Biochemist: The target is the Granulicatella UPF0342 protein HMPREF0446_00817: MSNLYDTANQLERELRQSEEFAAVKSAFEAVQQSEEAKALFEEFRDMNAKFLQKQVNGEELTEEDSTYANDLYQKASSNEAIQTLMQAEQRLNTVMQDINRILTTSLQELYQ

The starting binder is a nanobody: QVQLQESGGGLVQAGGSLRLSCAASGSSISNDTMGWYRQAPGKEREFVAAITSDGITRYRDSVKGRFTISRDNAKNTVYLQMNSLKPEDTAVYYCAAYNPAARFSQTYWGQGTQVTVSS

The two are predicted to dock like this:
Amino acid sequence: MSNLYDTANQLERELRQSEEFAAVKSAFEAVQQSEEAKALFEEFRDMNAKFLQKQVNGEELTEEDSTYANDLYQKASSNEAIQTLMQAEQRLNTVMQDINRILTTSLQELYQ
Amino acid sequence: QVQLQESGGGLVQAGGSLRLSCAASGSSISNDTMGWYRQAPGKEREFVAAITSDGITRYRDSVKGRFTISRDNAKNTVYLQMNSLKPEDTAVYYCAAYNPAARFSQTYWGQGTQVTVSS
Repeated sequence: MSNLYDTANQLERELRQSEEFAAVKSAFEAVQQSEEAKALFEEFRDMNAKFLQKQVNGEELTEEDSTYANDLYQKASSNEAIQTLMQAEQRLNTVMQDINRILTTSLQELYQ
Repeated sequence: QVQLQESGGGLVQAGGSLRLSCAASGSSISNDTMGWYRQAPGKEREFVAAITSDGITRYRDSVKGRFTISRDNAKNTVYLQMNSLKPEDTAVYYCAAYNPAARFSQTYWGQGTQVTVSS
């Protein structure tokens, strides 16, 4: 570990080998194997793209947009493959947040 | 599983000010975009202001320069400072939260707080 960039690359390699990353990868593969789960995943992707386009255009989400998103979320929560992917992503996000906290602790203490 | 509770509404004369608060519980809002929406009787709910997790703000044109959205992640709270209030601002104000980076996200809404601006 001769410098910060070598250490960062080592961290990325270890993260890629982690149980949390493996769980996301496995869950996503399971989603791709189910016609129903794949359709829900793609509908979320398309909805997210639409909402991003609204953001680029200087628009915000309407109540109708929120209702649609929440209805789709409810369908996704009842799909076992999607739910597994959602849970795996939450666990990986927690790891990423913990890593970020570790990396930023010294700066946070300095600028207190 | 975020729960949002608005406060700070009330009756105020035109030209006056109010500060709305939205306290979040159940989980942190630090990764969420927070927004304020309002709904007058007989009208659709409309966007007022939003603030991203990294502090970028957006406003409805009619409130720019009068309203300021801010957040305090340590207190898990979002604020809407409303200055130079007009009778047209009379509405129930709702706080909303969503995580735009999450692949599977939903919008959470508060119960609303009434703001009434008398002329």

Where do they meet?

Structural biologist: The structures here are computed, and the binding outcomes are judged from them rather than measured. Numbering runs sequentially along each chain, without an antibody scheme. The binder's CDR3 loop lies against target helices bearing F41, F44, N48, N70 and Y73, while CDR2 and the framework meet the target loop from G58 to L61. This design is our first reference.

Biochemist: In CDR2, binder R58 forms a salt bridge with target E60 and hydrogen-bonds to the backbone of target G58. Does R58N weaken the interaction?

Structural biologist: Yes, it is predicted to. No reliable pose emerges, but losing the positive charge beside an acidic loop may be costly in this background.

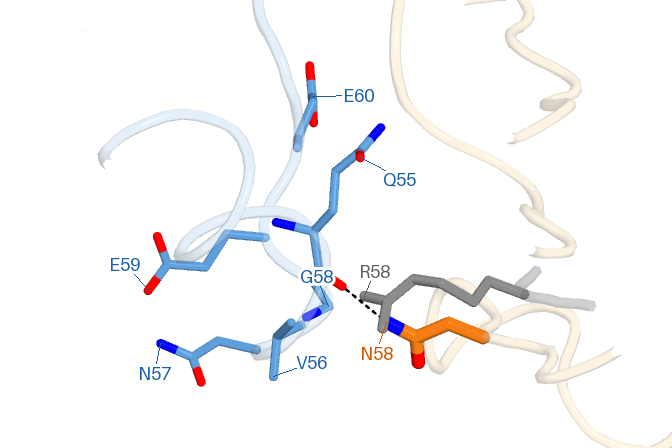
R58N beside target G58, E59 and E60, with the old side chain gray, the new one orange and target residues blue. Only one of the repeated predictions is pictured each time, with dashes for its possible hydrogen bonds; only those that persist from model to model count as bonds in the text.

Biochemist: Binder Q106, in CDR3, rests against target N70 and Y73. Which way does Q106R shift affinity?

Structural biologist: Upward, by prediction, so this mutant becomes the reference. Arginine keeps both partners, and its charge may suit the tyrosine ring. Hydrogen bonds also appear from the backbone of binder A102 to target N48 and from binder T107 to target S66.

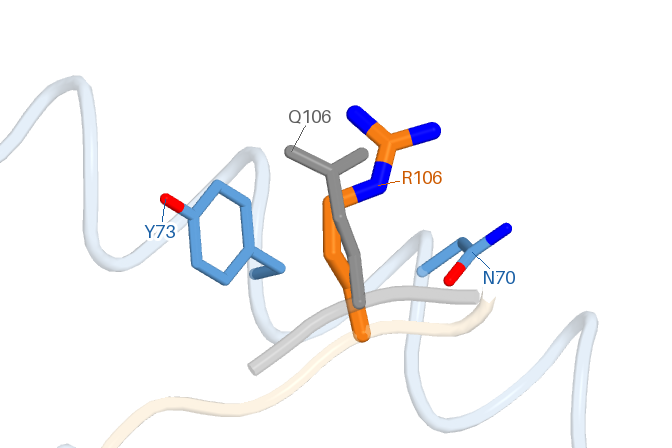
Q106R with target N70 and Y73.

Biochemist: CDR3's S105 only grazes target F44, M47, N48, A69 and Y73. Is S105M worth synthesizing for tighter binding?

Structural biologist: No, it is expected to bind far worse. Its placement is uncertain; perhaps the long, unbranched side chain fits this space poorly.

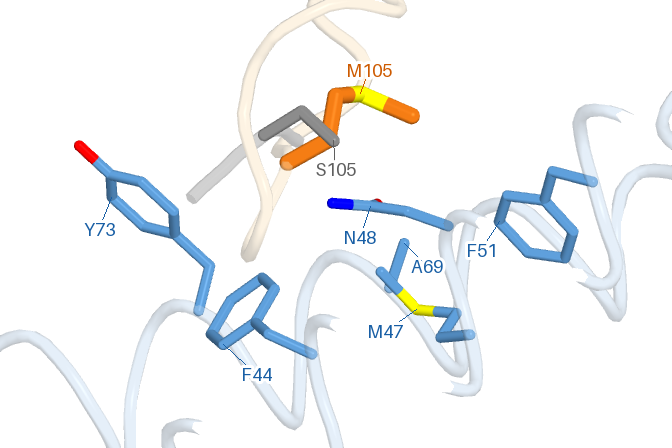
S105M overlaid on the reference pose, near target F44, M47, F51 and Y73.

Biochemist: Binder R106 now lies against target N70 and Y73. Would I regret ordering R106F?

Structural biologist: Probably; predicted binding gets much worse. There is no dependable pose, but a rigid, neutral ring seems a poor substitute for a flexible cation.

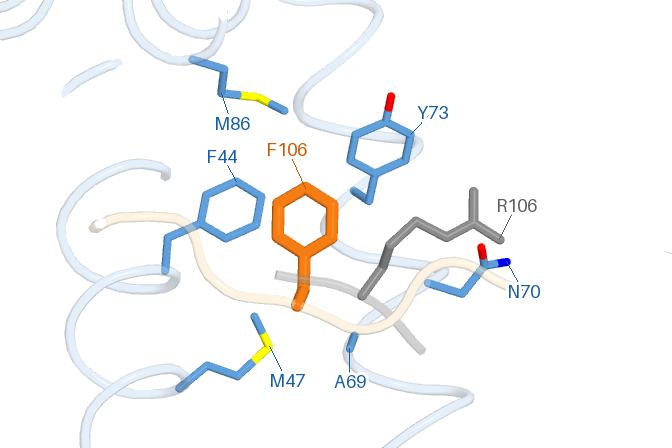
R106F with target F44, N70 and Y73.

Biochemist: CDR3's F104 nestles among target F41, F44, I82, L85 and M86. Does F104P weaken the interaction?

Structural biologist: Yes, severely in the prediction, leaving no convincing pose. Proline removes the aromatic ring from a hydrophobic pocket and may also distort the loop.

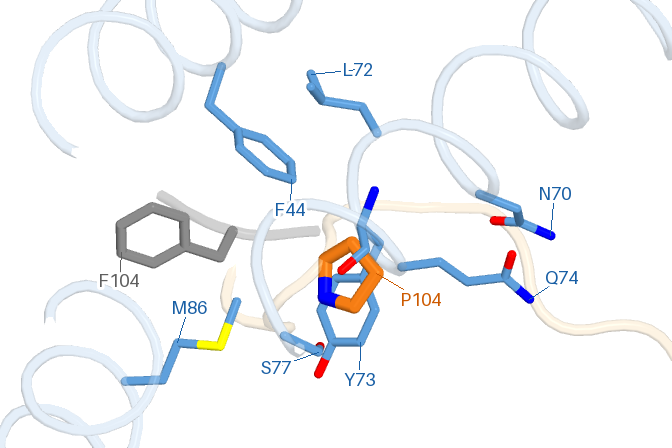
F104P overlaid on the reference pose, near target F44, Y73 and M86.

Biochemist: CDR3's R103 touches target F41, forms a salt bridge with E89 and hydrogen-bonds to N48 through its own backbone. Where does R103K move affinity?

Structural biologist: Downward; predicted affinity drops sharply, and the pose is unresolved. Lysine keeps the charge, so arginine's reach or flat guanidinium group probably matters.

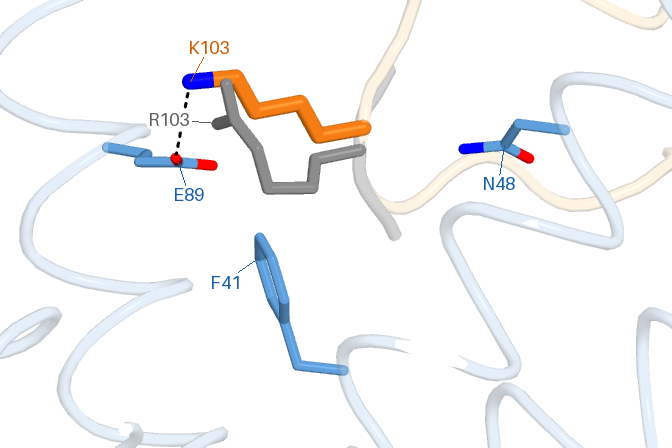
R103K with target F41, N48 and E89.

Biochemist: Is R103N worth making, replacing that same arginine beside target F41 and E89?

Structural biologist: No, modelled binding is far worse, with no trustworthy placement. Short, neutral asparagine cannot form the salt bridge and likely loses the packing too.

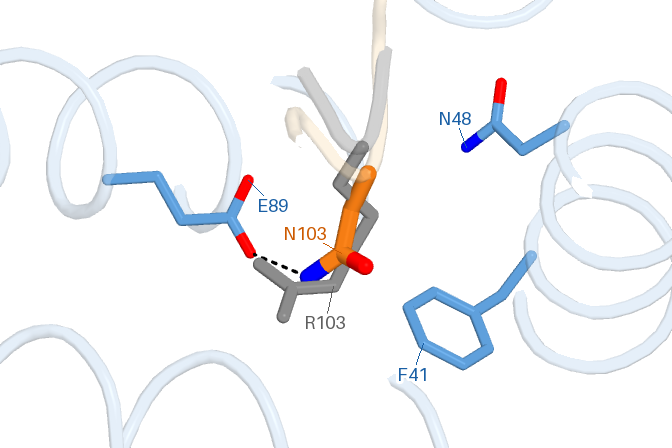
R103N with target F41, N48 and E89.

Biochemist: CDR3's Y98 leans on target L61. Is Y98E an order I'd regret?

Structural biologist: Probably; computed binding falls steeply, and the complex is poorly defined. Glutamate plausibly sacrifices hydrophobic contact while bringing negative charge toward an acidic stretch of the target.

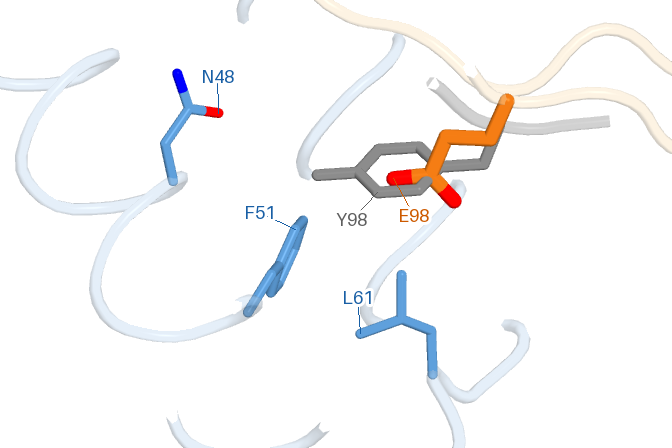
Y98E with target N48, F51 and L61.

Biochemist: Binder N31, in CDR1, just brushes target Q97. Does N31D weaken the interaction?

Structural biologist: No, the predicted interaction is essentially unaffected, and the reference stays. Aspartate makes no consistent target contact, suggesting a peripheral position.

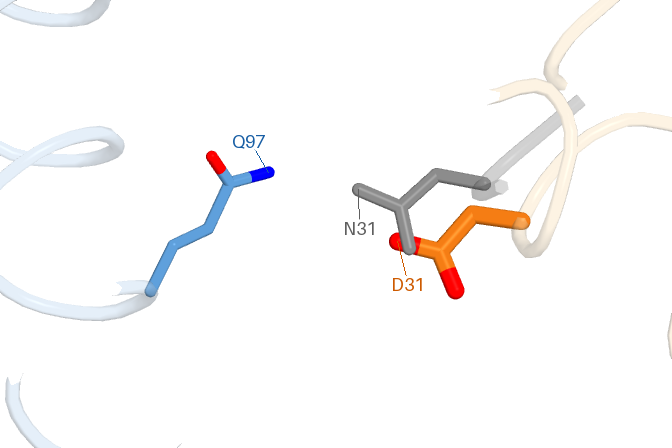
N31D with target Q97.

Biochemist: Back to binder F104, in the pocket around target F41 and M86. Which direction does F104M take affinity?

Structural biologist: Far downward, by prediction. No pose is secure, but hydrophobicity alone looks insufficient; the pocket probably favors a broad, rigid ring.

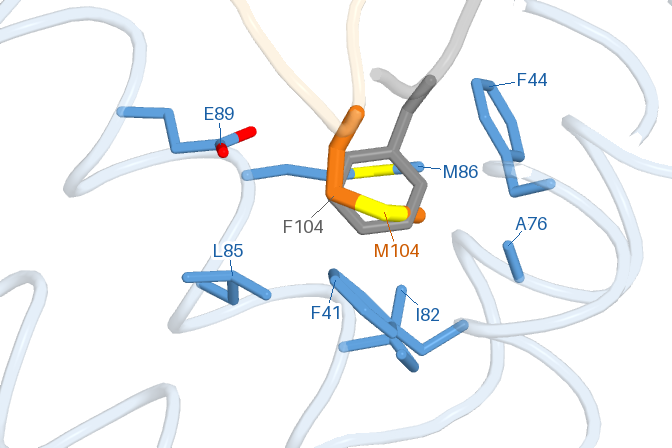
F104M among target F41, F44, I82, L85 and M86.

Biochemist: Is R106T worth synthesizing, given that binder arginine's contacts with target N70 and Y73?

Structural biologist: No, it is predicted to bind much worse. Its contacts are uncertain, though threonine may be too short to lie along the tyrosine.

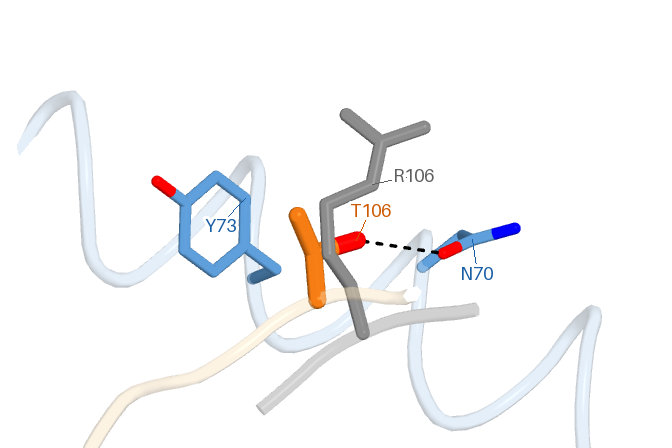
R106T with target N70 and Y73.

Biochemist: Would I regret R106M, at the same spot against target N70 and Y73?

Structural biologist: Probably; expected binding is again far worse, without a settled pose. Length apparently is not enough, and since glutamine also holds these contacts, a polar tip may matter.

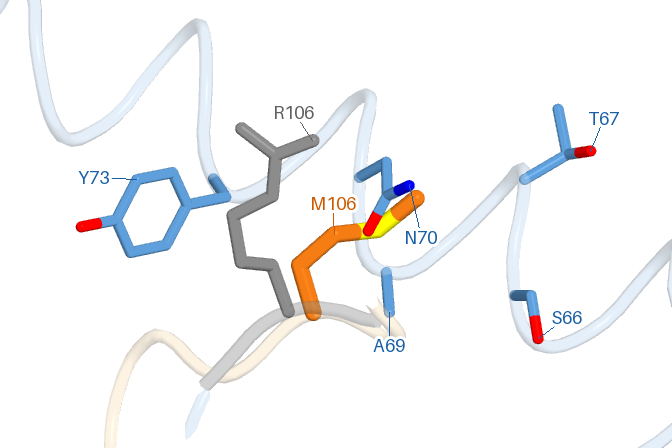
R106M overlaid on the reference pose, near target S66, N70 and Y73.

Biochemist: CDR3's T107 touches and hydrogen-bonds to target S66, while its backbone bonds to target N70. Does T107V weaken the interaction?

Structural biologist: No, the modelled interaction tightens, making this the reference. Valine retains the packing and backbone bond, and binder framework residue W109 now hydrogen-bonds to S66. That may compensate for the missing hydroxyl while valine preserves the branched shape.

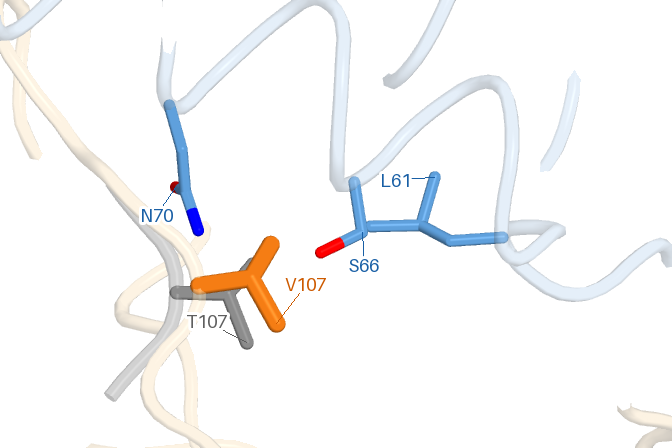
T107V with target L61, S66 and N70.

Biochemist: Binder R106 still meets target N70 and Y73. Which way does R106K shift affinity?

Structural biologist: Neither way; predicted affinity is about the same, so arginine stays. Lysine keeps both contacts, although binder R58 loses its packing against target G58 and E60. Either long cation seems to serve here.

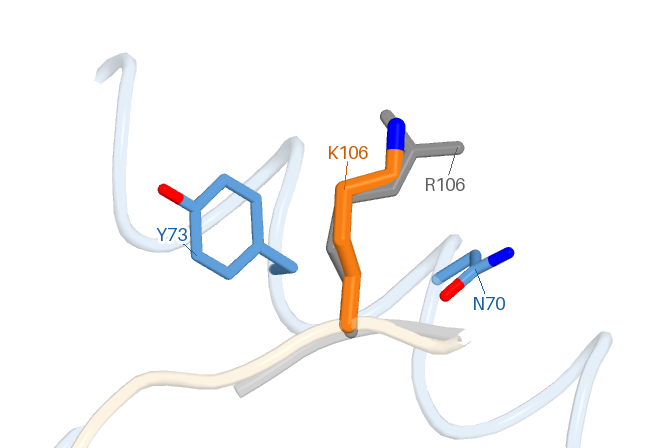
R106K with target N70 and Y73.

Biochemist: Binder V107 sits against target S66, its backbone bonded to target N70. Is V107N worth making?

Structural biologist: No, computed binding is far worse. Asparagine keeps the same contacts, so they do not explain the drop. Possibly the branching near the backbone, shared by valine and threonine, steadies this segment.

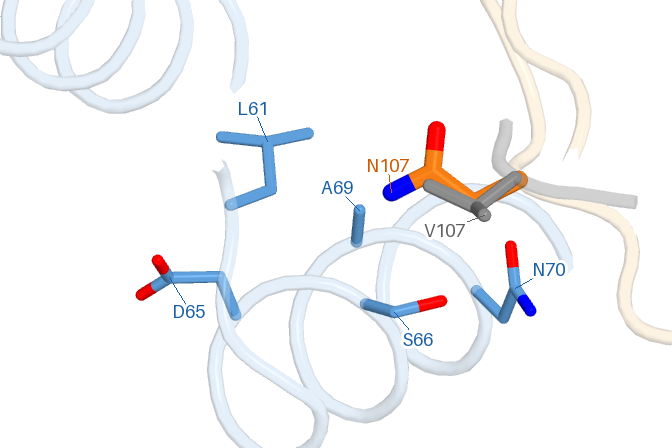
V107N with target L61, S66 and N70.

Biochemist: Binder R58 still engages target G58 and E60. Would I regret ordering R58N on the present reference?

Structural biologist: Not really; predicted binding is about unchanged, and the reference keeps arginine. Asparagine loses the salt bridge but holds the bond to G58's backbone, and binder Y98 gains a hydrogen bond to target N48. With Q106R and T107V present, the interface may depend less on that bridge.

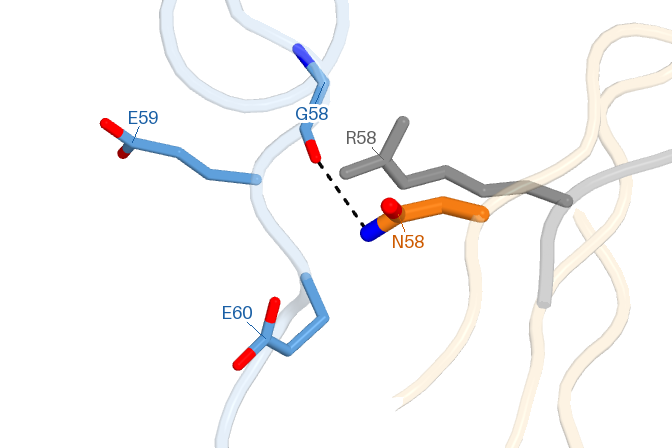
R58N with target G58, E59 and E60.

Biochemist: CDR3's A102 makes light contact with target N48. Does A102F weaken the interaction?

Structural biologist: Yes, the prediction is much weaker, with no clear pose. A bulky ring may crowd the target or reshape the loop beside binder R103.

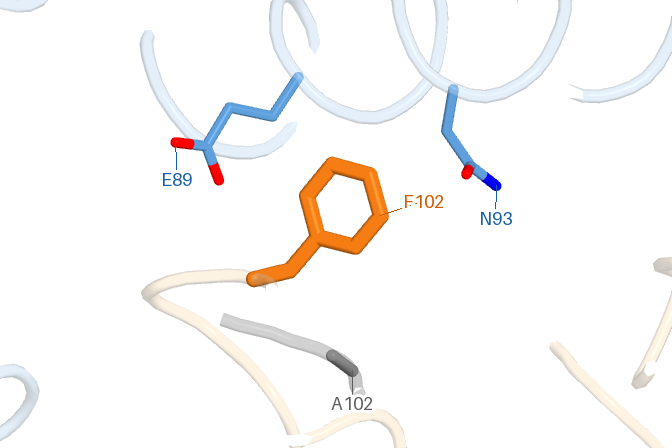
A102F with target E89 and N93.

Biochemist: Binder S105 still only skims target F44, M47, N48, A69 and Y73. Where does S105L send affinity?

Structural biologist: Upward; predicted affinity rises greatly, and this mutant becomes the reference. Leucine presses against target F51, and binder F104 regains contact with target Y73. Given methionine's result, leucine's compact, branched shape probably matters along with its hydrophobicity.

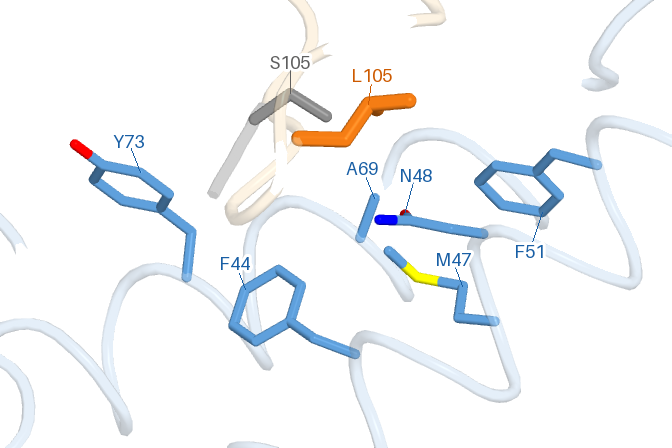
S105L among target F44, M47, F51 and Y73.

Biochemist: Which design ranks best overall?

Structural biologist: The one carrying S105L, Q106R and T107V, which has a confidently modelled interface and is predicted to bind far better than the start: QVQLQESGGGLVQAGGSLRLSCAASGSSISNDTMGWYRQAPGKEREFVAAITSDGITRYRDSVKGRFTISRDNAKNTVYLQMNSLKPEDTAVYYCAAYNPAARFLRVYWGQGTQVTVSS

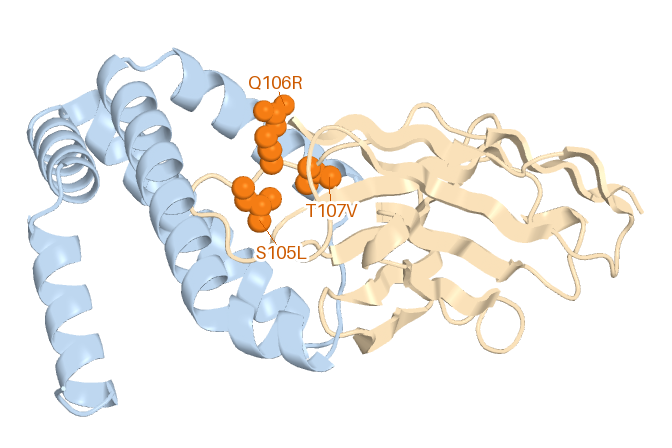
The whole final complex, with the target pale blue, the binder pale orange and side chains that differ from the start as orange spheres.

Biochemist: So what does this target want from a binder?

Structural biologist: The predictions favor a closely fitted CDR3: arginine at 103 to pair with target E89, phenylalanine at 104 for the hydrophobic pocket, leucine at 105 against target F51, arginine or lysine at 106 along target Y73, and valine at 107 beside target S66. They also favor keeping binder Y98 against target L61 and the small alanine at 102. Binder R58 complements target E60, though its value depends on the surrounding sequence.

They disfavor a bulky ring at 102, an acid at 98, and short or nonpolar replacements at 106. Even similar chemistry is no guarantee: lysine at 103 and methionine at 104 both sharply lower predicted binding, so shape appears to count as much as charge or hydrophobicity.